Reshaping a nanobody against YtxJ

The target is the bacillithiol system redox-active protein YtxJ from an unclassified Paenibacillus, possibly just one domain of it.

Target sequence: MIHVIQTLAELDAQIIQSQSIPTFIFKHSTRCGTSRNAHARVQQFIETITQEGHSFHLVMVRVIEEREISNEISRRFSIIHQSPQILLIRNGQLVWHASHQQIDPAQMRLALLGKL

Starting nanobody, numbered sequentially along the chain: QVQLQESGGGLVQPGGSLRLSCAASGRTSGIEASSWFRQAPGKEREFVAVASLRSGSTFYADSVQGRFTVSRDDAKNTVYLQMNSLKPEDTAVYYCAIDPFARPVLARTYWGQGTQVTVSS

Predicted complex (target, then binder):
């Protein structure tokens, strides 16, 4: 079950905590079938990487319901908004991202392990 | 550069209260968030609370929700943590942190040295 962040203060907490644990932010639309397919692939990643014992944090932003948070992510990391979109944050900085069909469990694993 | 000085820690009985302070000095312009973390012996540092200057909102770890309140005095560049209904599991070194998100590529979180809170019968 992926935690949905609902406030800008929670976004700040996630970015600050990324100094200790790499953090994925998954931007997702609940109104779009292609976002449901990306959500399923993200769930597959979580199951696989958890079995491997790697440390990470993954949270979700619903781009319509939490629009202010979605907009702040684009501003803070200087990235063009996409939905679906996944970002990997380390030490408060964006180190990797992917959108749409490029959201792929194998690529997310490589990004987490620093092999991209 | 920014220097952080925490104060207000100490020994308190279960159910008691403490108020922690974290005063920031030096180059404090551009601070967008002030937060509290804690570290118990043998455990990883964990998030406690954040006050976002940009949004004016706050966020708390589940373990402290409803018992702790973070606030800020912008004139003094000071963030506070009011801790009520303290429990033995709140025993930790408490650290404040500030994050100048204004330039995130070059930004660094600044940490204080910590203040000990001990909740014991």
């Amino acid at each position: 079950m992926i935690h949905v962040i609902q406030t800008l203060a929670e976004l700040d907490a996630q970015i600050i905590q990324s100094q200790s644990i790499p953090t994925f932010i998954f931007k997702h639309s609940t109104r779009c079938g292609t976002s449901r397919n990306a959500h399923a692939r993200v769930q597959q990643f979580i199951e696989t990487i958890t079995q491997e014992g790697h440390s990470f944090h993954l949270v979700m932003v619903r781009v319509i319901e939490e629009r202010e948070i979605s907009n702040e992510i684009s501003r803070r990391f200087s990235i063009i908004h996409q939905s679906p979109q996944i970002l990997l944050i380390r030490n408060g900085q964006l180190v990797w991202h992917a959108s749409h069909q490029q959201i792929d469990p194998a690529q997310m694993r490589l990004a987490l392990l620093g092999k991209l | 550069q920014v220097q952080l000085q925490e104060s207000g820690g100490g020994l308190v009985q279960p159910g008691g209260s403490l108020r922690l302070s974290c005063a920031a000095s030096g180059r404090t312009s551009g601070i967008e968030a002030s937060s509290w973390f804690r570290q118990a012996p043998g455990k990883e540092r964990e998030f406690v609370a954040v006050a976002s200057l940009r949004s004016g909102s706050t966020f708390y770890a589940d373990s402290v929700q409803g018992r702790f309140t973070v606030s800020r005095d912008d004139a003094k560049n000071t963030v506070y943590l009011q801790m009520n209904s303290l429990k033995p599991e709140d025993t930790a070194v408490y650290y404040c942190a500030i994050d100048p998100f204004a330039r995130p590529v070059l930004a660094r979180t600044y940490w204080g040295q910590g203040t000990q809170v001990t909740v014991s019968s």

Every structure and binding outcome here is a computer prediction, and none comes from an assay.

Q: In the first trial, does swapping V105G and T109I into the nanobody's CDR3 outperform the start?

A: Yes, it is predicted to bind better. I109 trades threonine's side-chain hydrogen bond to target Q19 for a backbone one and adds packing on target I16, a natural partner for a greasy side chain. G105 gives up valine's backbone hydrogen bond to target Q93. Either swap could be responsible, and both enter the working design, the best so far.

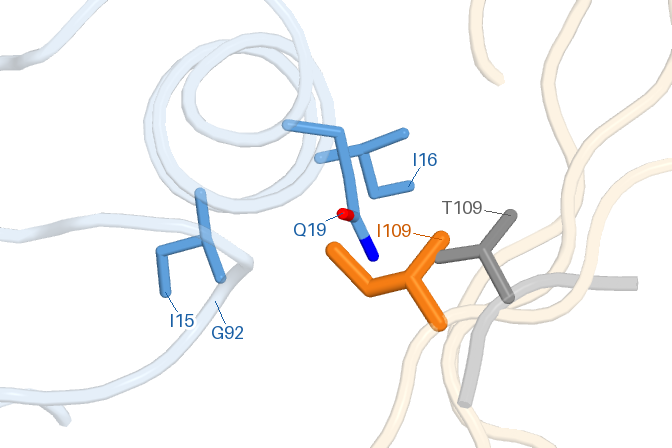
T109I beside target I16 and Q19, with the old side chain gray, the new one orange and target residues blue. Each close-up shows one of several predicted models, with close polar atoms joined by dashes; the description keeps to bonds found in a majority of the models.

Q: Is complex formation favoured or disfavoured by S52N, in CDR2?

A: Favoured, in the model. Asparagine keeps serine's hydrogen bond to target D12 and its contact with A9, and also reaches L8. Extra reach with the polar bond preserved probably explains the gain. N52 stays.

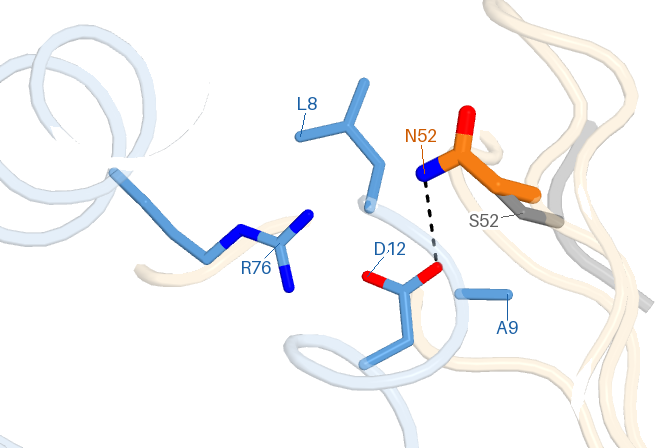
S52N with target L8, A9 and D12.

Q: Does affinity rise or fall with V50R in CDR2 plus F101Y and A107Y in CDR3?

A: Predicted affinity falls sharply, and no reliable pose emerges. V50 rests on target A9 and A13, a small nonpolar patch that seems ill suited to arginine. F101 only grazes target R75, and A107 the target's N91–Q93 stretch. The blame can't be divided, and all the swaps are dropped.

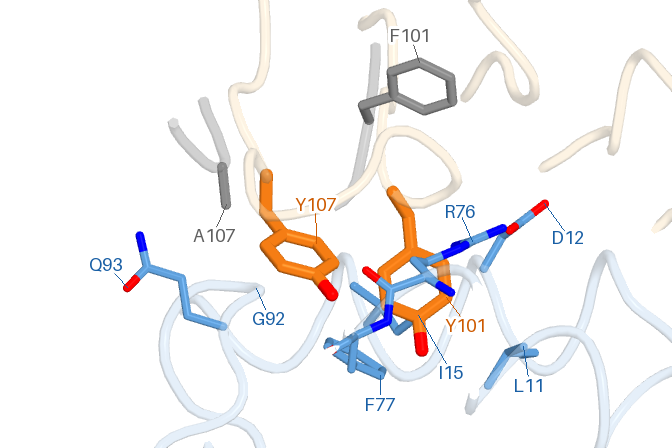
A107Y and F101Y laid onto the earlier pose, near target R76, F77 and Q93.

Q: Do S57L in CDR2 and A102V and I109E in CDR3 beat the working design?

A: No, modelled binding is far worse, with no dependable pose. Leucine cannot make S57's hydrogen bond to the target's A9 backbone, and glutamate puts a charge where I109 meets target I16. A102 has no steady contact to lose. The charge is a plausible culprit, and nothing is kept.

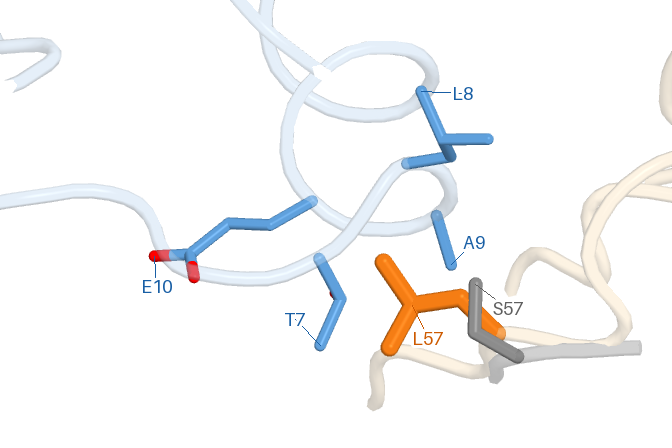
S57L laid onto the earlier pose, beside target T7 through E10.

Q: Do F59L in CDR2 and G105Y in CDR3 favour the complex?

A: They strongly disfavour it in the prediction, leaving the pose uncertain. F59 covers target A9, E10 and A13, which a smaller leucine may do poorly. Tyrosine adds bulk where G105 merely brushes target Q93. Neither is adopted.

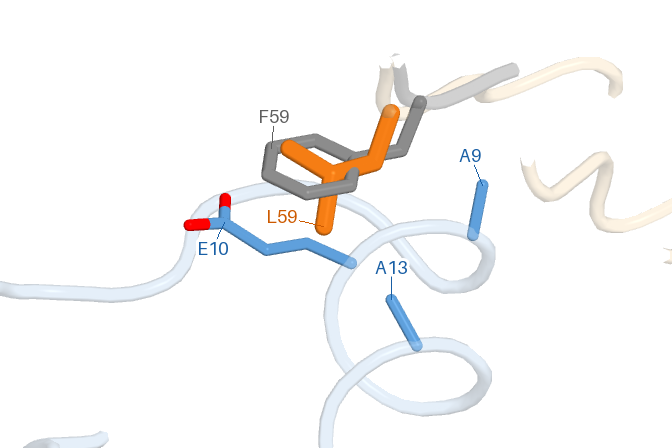
F59L laid onto the earlier pose, over target A9, E10 and A13.

Q: Is affinity gained or lost with A33Y in CDR1 and N52L in CDR2?

A: Lost, by the prediction. The pose shifts, with Y33 lying on target I16 where alanine lay on D12. L52 still touches target A9 and D12 but cannot hydrogen-bond to the aspartate, and the nanobody's E32 loses its salt bridge to target R75. Losing these polar links may be the cost. Both swaps are discarded.

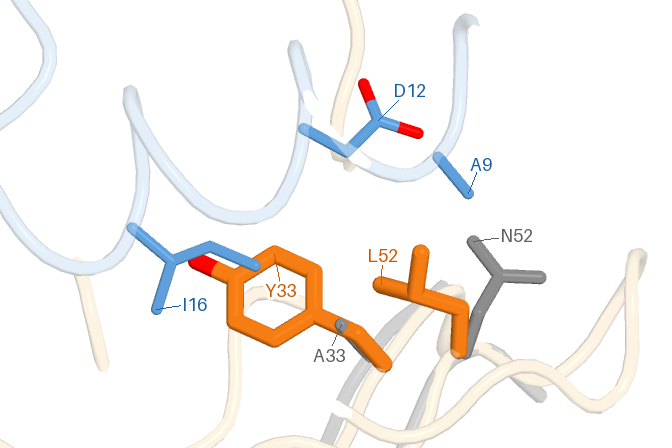
N52L and A33Y near target A9, D12 and I16, with the old binder laid onto the new pose.

Q: Does the CDR3 pair D99L and A107L outperform the working design?

A: Yes, by a large predicted margin. D99 hardly reaches target I15, whereas leucine settles against D12, I15 and I16. L107 extends to target F77 and forms a backbone hydrogen bond with Q93. Covering this largely hydrophobic surface probably helps, as may removing an acid near target D12. The pair is carried forward together.

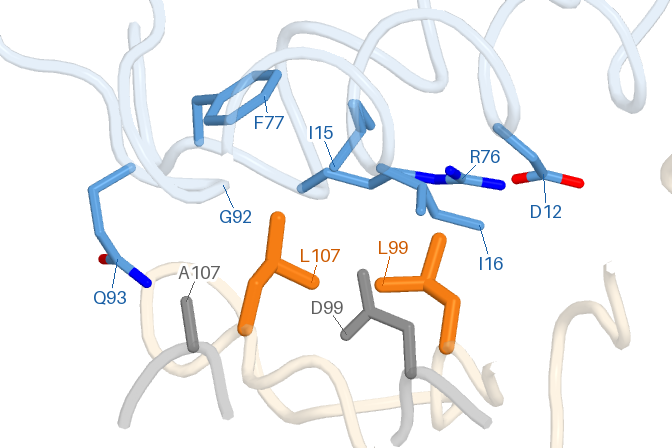
A107L and D99L with target D12, I15, I16, F77 and Q93.

Q: Is the complex favoured or disfavoured by S57M in CDR2 and A102G in CDR3?

A: Neither, as predicted binding hardly moves. M57 keeps serine's contact with target T7 but loses the hydrogen bond to the A9 backbone, suggesting that bond is dispensable. Position 102 skims target R75 either way. The working design stands.

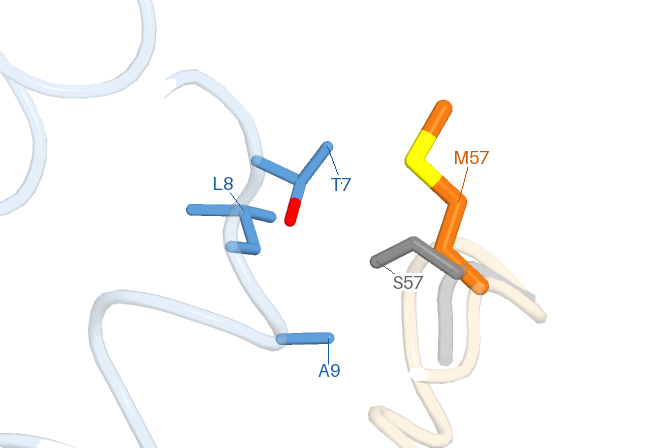
S57M beside target T7, L8 and A9.

Q: What happens to affinity with E32Y, N52S and F101R, one in each CDR?

A: It is predicted to drop steeply. Y32 still leans on target R76 but loses glutamate's salt bridge to it. R101 gives up phenylalanine's contact with target R75, perhaps because the positive charges repel. S52 keeps the same target partners as asparagine, so the contacts say little about its share. None is kept.

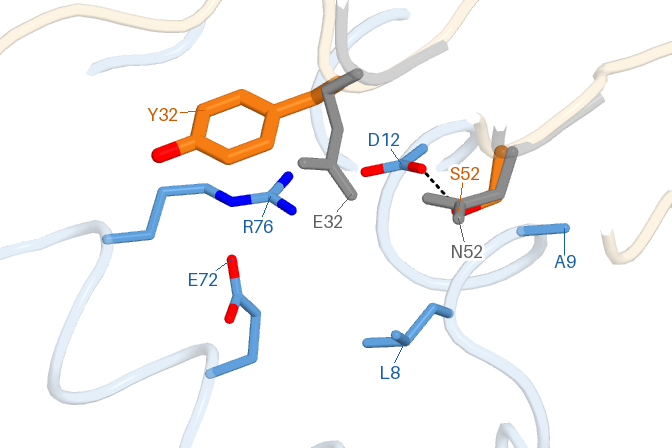
N52S and E32Y with target L8, A9, D12, E72 and R76.

Q: Do A33L in CDR1 and A102N in CDR3 improve on the working design?

A: No, they perform alike in the model. Leucine sits on target D12 just as alanine does, and N102 finds no lasting partner. Both positions seem to tolerate some change, but the alanines remain.

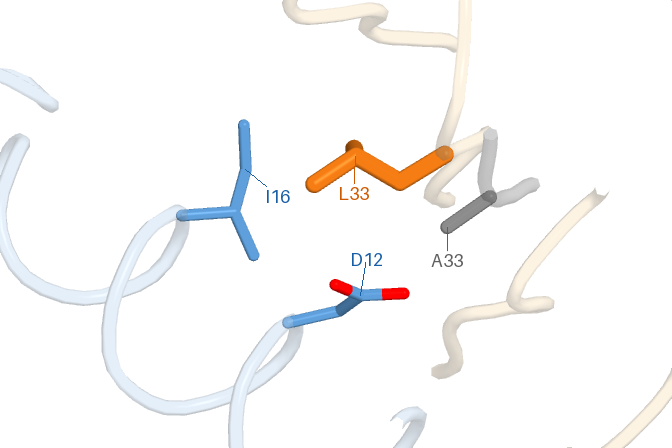
A33L beside target D12 and I16.

Q: Do F59R in CDR2 and I109V in CDR3 help or hinder the complex?

A: They hinder it greatly in the prediction, and no trustworthy pose is found. Arginine might pair with target E10, but it replaces the ring covering A9 and E10. Valine shortens the side chain resting on target I16. Either could weaken packing, and both are dropped.

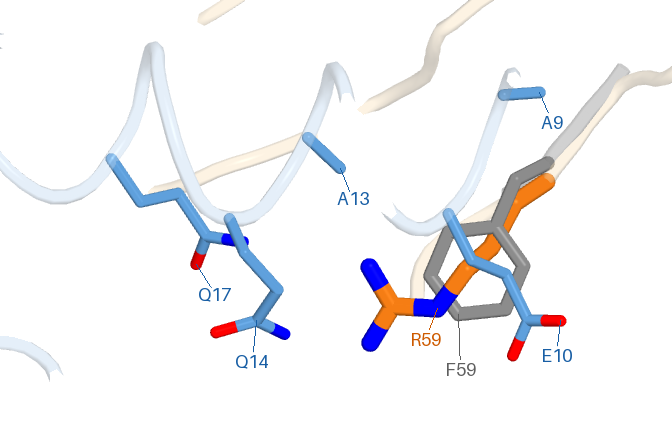
F59R laid onto the earlier pose, near target A9, E10 and A13.

Q: Does the nanobody gain or lose affinity with L99K and G105D in CDR3?

A: It loses a great deal of predicted affinity. K99 touches target I15 but lets go of D12 and I16. G105 by now hydrogen-bonds through the backbone with target R76 and S78, and aspartate loses those links. Charge may suit neither site, and glycine's flexibility may help the loop approach. L99 and G105 stay.

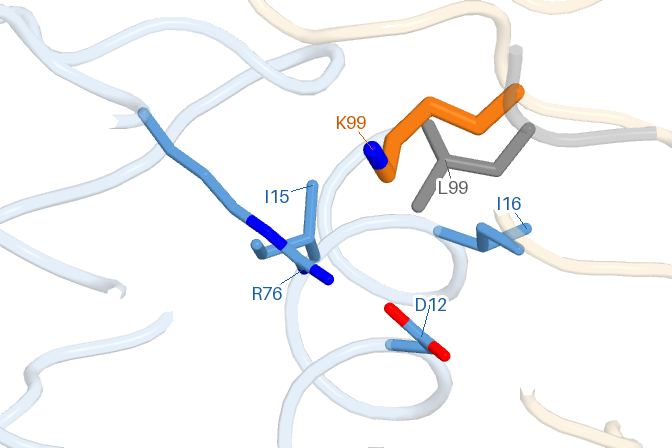
L99K with target D12, I15, I16 and R76.

Q: Does a variant with S35L in CDR1, S55L in CDR2 and G105L in CDR3 outperform the working design?

A: No, it is predicted to do far worse and has no settled pose. S35 and S55 only brush target I16 and L8 respectively, so the leucines add bulk beside hydrophobic residues, possibly without room for it. L105 may also disturb glycine's backbone links to target R76 and S78. All are discarded.

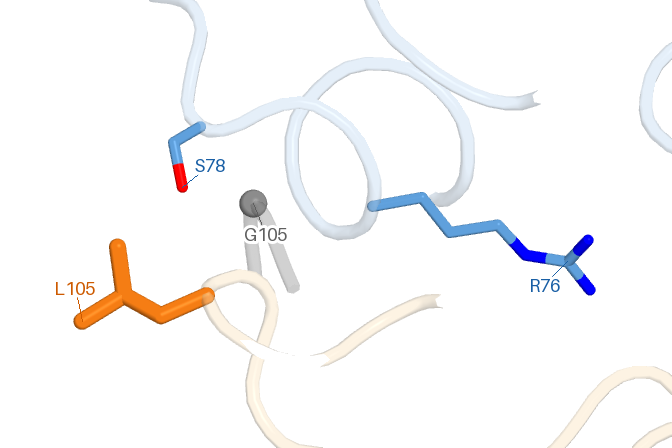
G105L laid onto the earlier pose, beside target R76 and S78.

Q: Is binding favoured by S35R in CDR1 with F101R and L107I in CDR3?

A: It is heavily disfavoured in the model, which cannot place the nanobody reliably. The arginines bring positive charge toward the target's hydrophobic I16 and positive R75. Isoleucine branches closer to the backbone than leucine and may fit target F77 less well. No single cause is isolated, and nothing carries over.

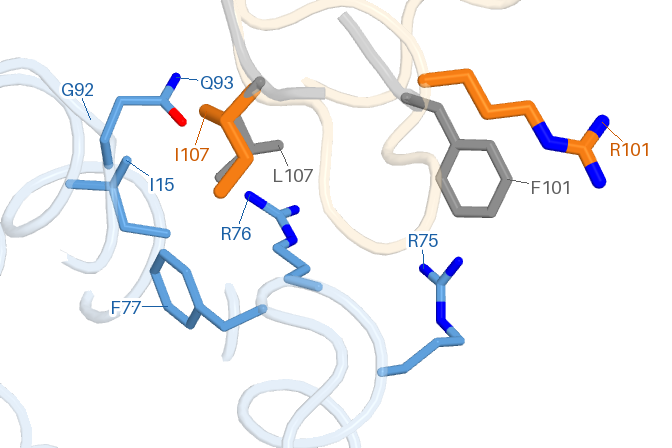
L107I and F101R with target R75, R76, F77 and Q93.

Q: Do the CDR2 swaps R54L and F59K raise or lower affinity?

A: They lower predicted affinity sharply. L54 loses arginine's salt bridge to target E72, along with its unfavourable closeness to R75 and R76. K59 gains a salt bridge to target E10 but leaves A9, so an ion pair may be a poor substitute for the ring. Neither is kept.

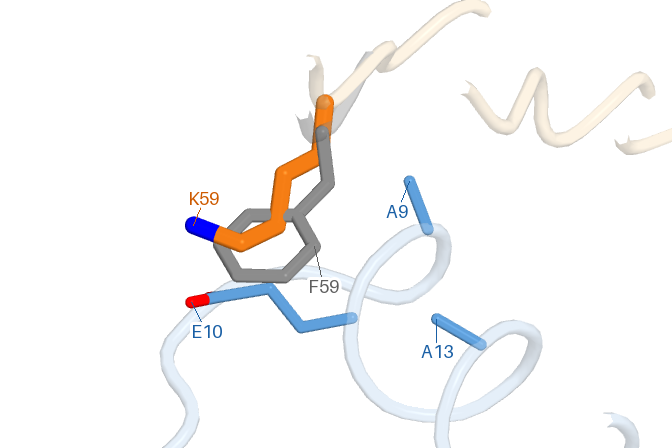
F59K with target A9, E10 and A13.

Q: Do S35K in CDR1, N52L in CDR2 and L107F in CDR3 beat the working design?

A: No, the prediction is far worse and the pose unresolved. Lysine brings charge near target I16, L52 cannot donate a hydrogen bond to target D12, and a ring at 107 may crowd target F77. Any of these could matter, and all are dropped.

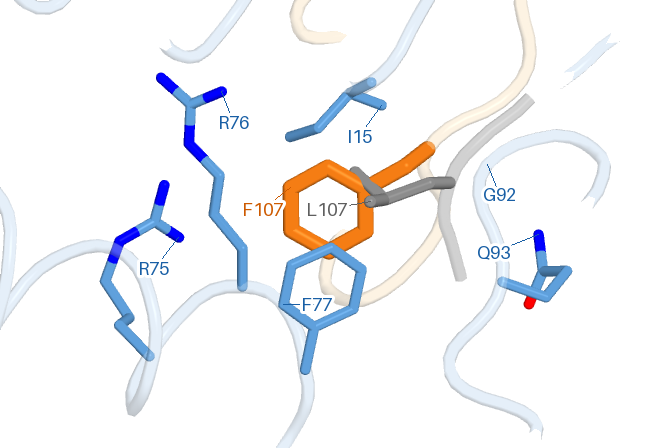
L107F laid onto the earlier pose, near target I15, R76 and F77.

Q: Is complex formation favoured or disfavoured by E32Y alone, in CDR1?

A: Disfavoured, according to the model. Tyrosine packs against and hydrogen-bonds to target E72 and R76, and removes an acid from near the target's D12 and E72. Yet the salt bridge to R76 goes, and that charge pairing appears to be worth more. E32 stays.

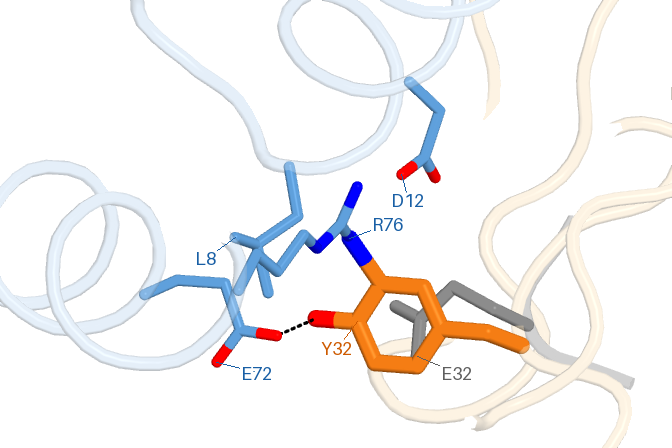
E32Y with target D12, E72 and R76.

Q: Is affinity gained or lost with R54I and S55D in CDR2 and P100Q in CDR3?

A: There is a large predicted gain. I54 makes no steady contact, shedding both the salt bridge to target E72 and the like-charge encounter with R75 and R76. D55 packs on target L8, though near the acidic E68, and position 100 has no steady target contact before or after. Elsewhere, the nanobody's E32 bridges to target R75, and its F101 and L107 meet R76.

Relieved repulsion may contribute, but R54L also removes that charge and its variant with F59K fares badly, so the contacts don't settle the cause. All three swaps are kept.

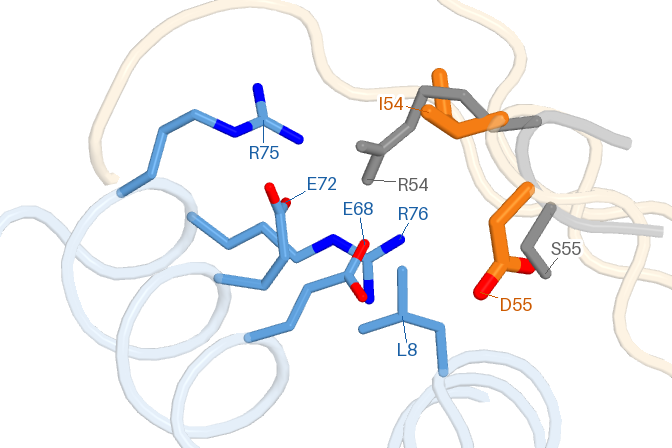
R54I and S55D with target L8, E68, E72, R75 and R76.

This is the best design overall, predicted to bind far better than the start, with a confidently modelled interface. It carries S52N, R54I, S55D, D99L, P100Q, V105G, A107L and T109I.

Final sequence: QVQLQESGGGLVQPGGSLRLSCAASGRTSGIEASSWFRQAPGKEREFVAVANLIDGSTFYADSVQGRFTVSRDDAKNTVYLQMNSLKPEDTAVYYCAILQFARPGLLRIYWGQGTQVTVSS

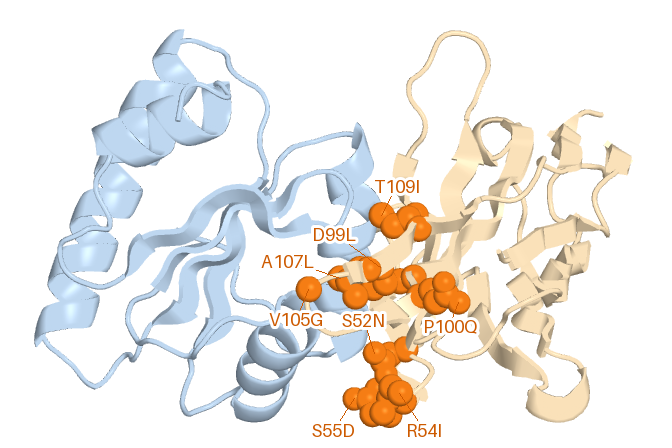
The whole final complex, with the target pale blue, the binder pale orange and side chains that differ from the start as orange spheres.

So what does this target want? The predictions favour hydrophobic cover for its I15, I16 and F77, supplied by the nanobody's L99, L107 and I109, with framework F37 and W111 also on I16. Along the target's helix from L8 to A13, they favour packing from the nanobody's F47, V50 and F59, and an asparagine at 52 that hydrogen-bonds to target D12. Facing target R75 and R76, they favour an acid at nanobody position 32, phenylalanine at 101 and glycine at 105 for a close backbone approach.

They argue against tyrosine at nanobody position 32. With less certainty, since those swaps come in groups, they also argue against charge at 50, 99 or 109, arginine at 101, bulk at 35 or 105, leucine at 52, rings at 107, and giving up the ring at 59.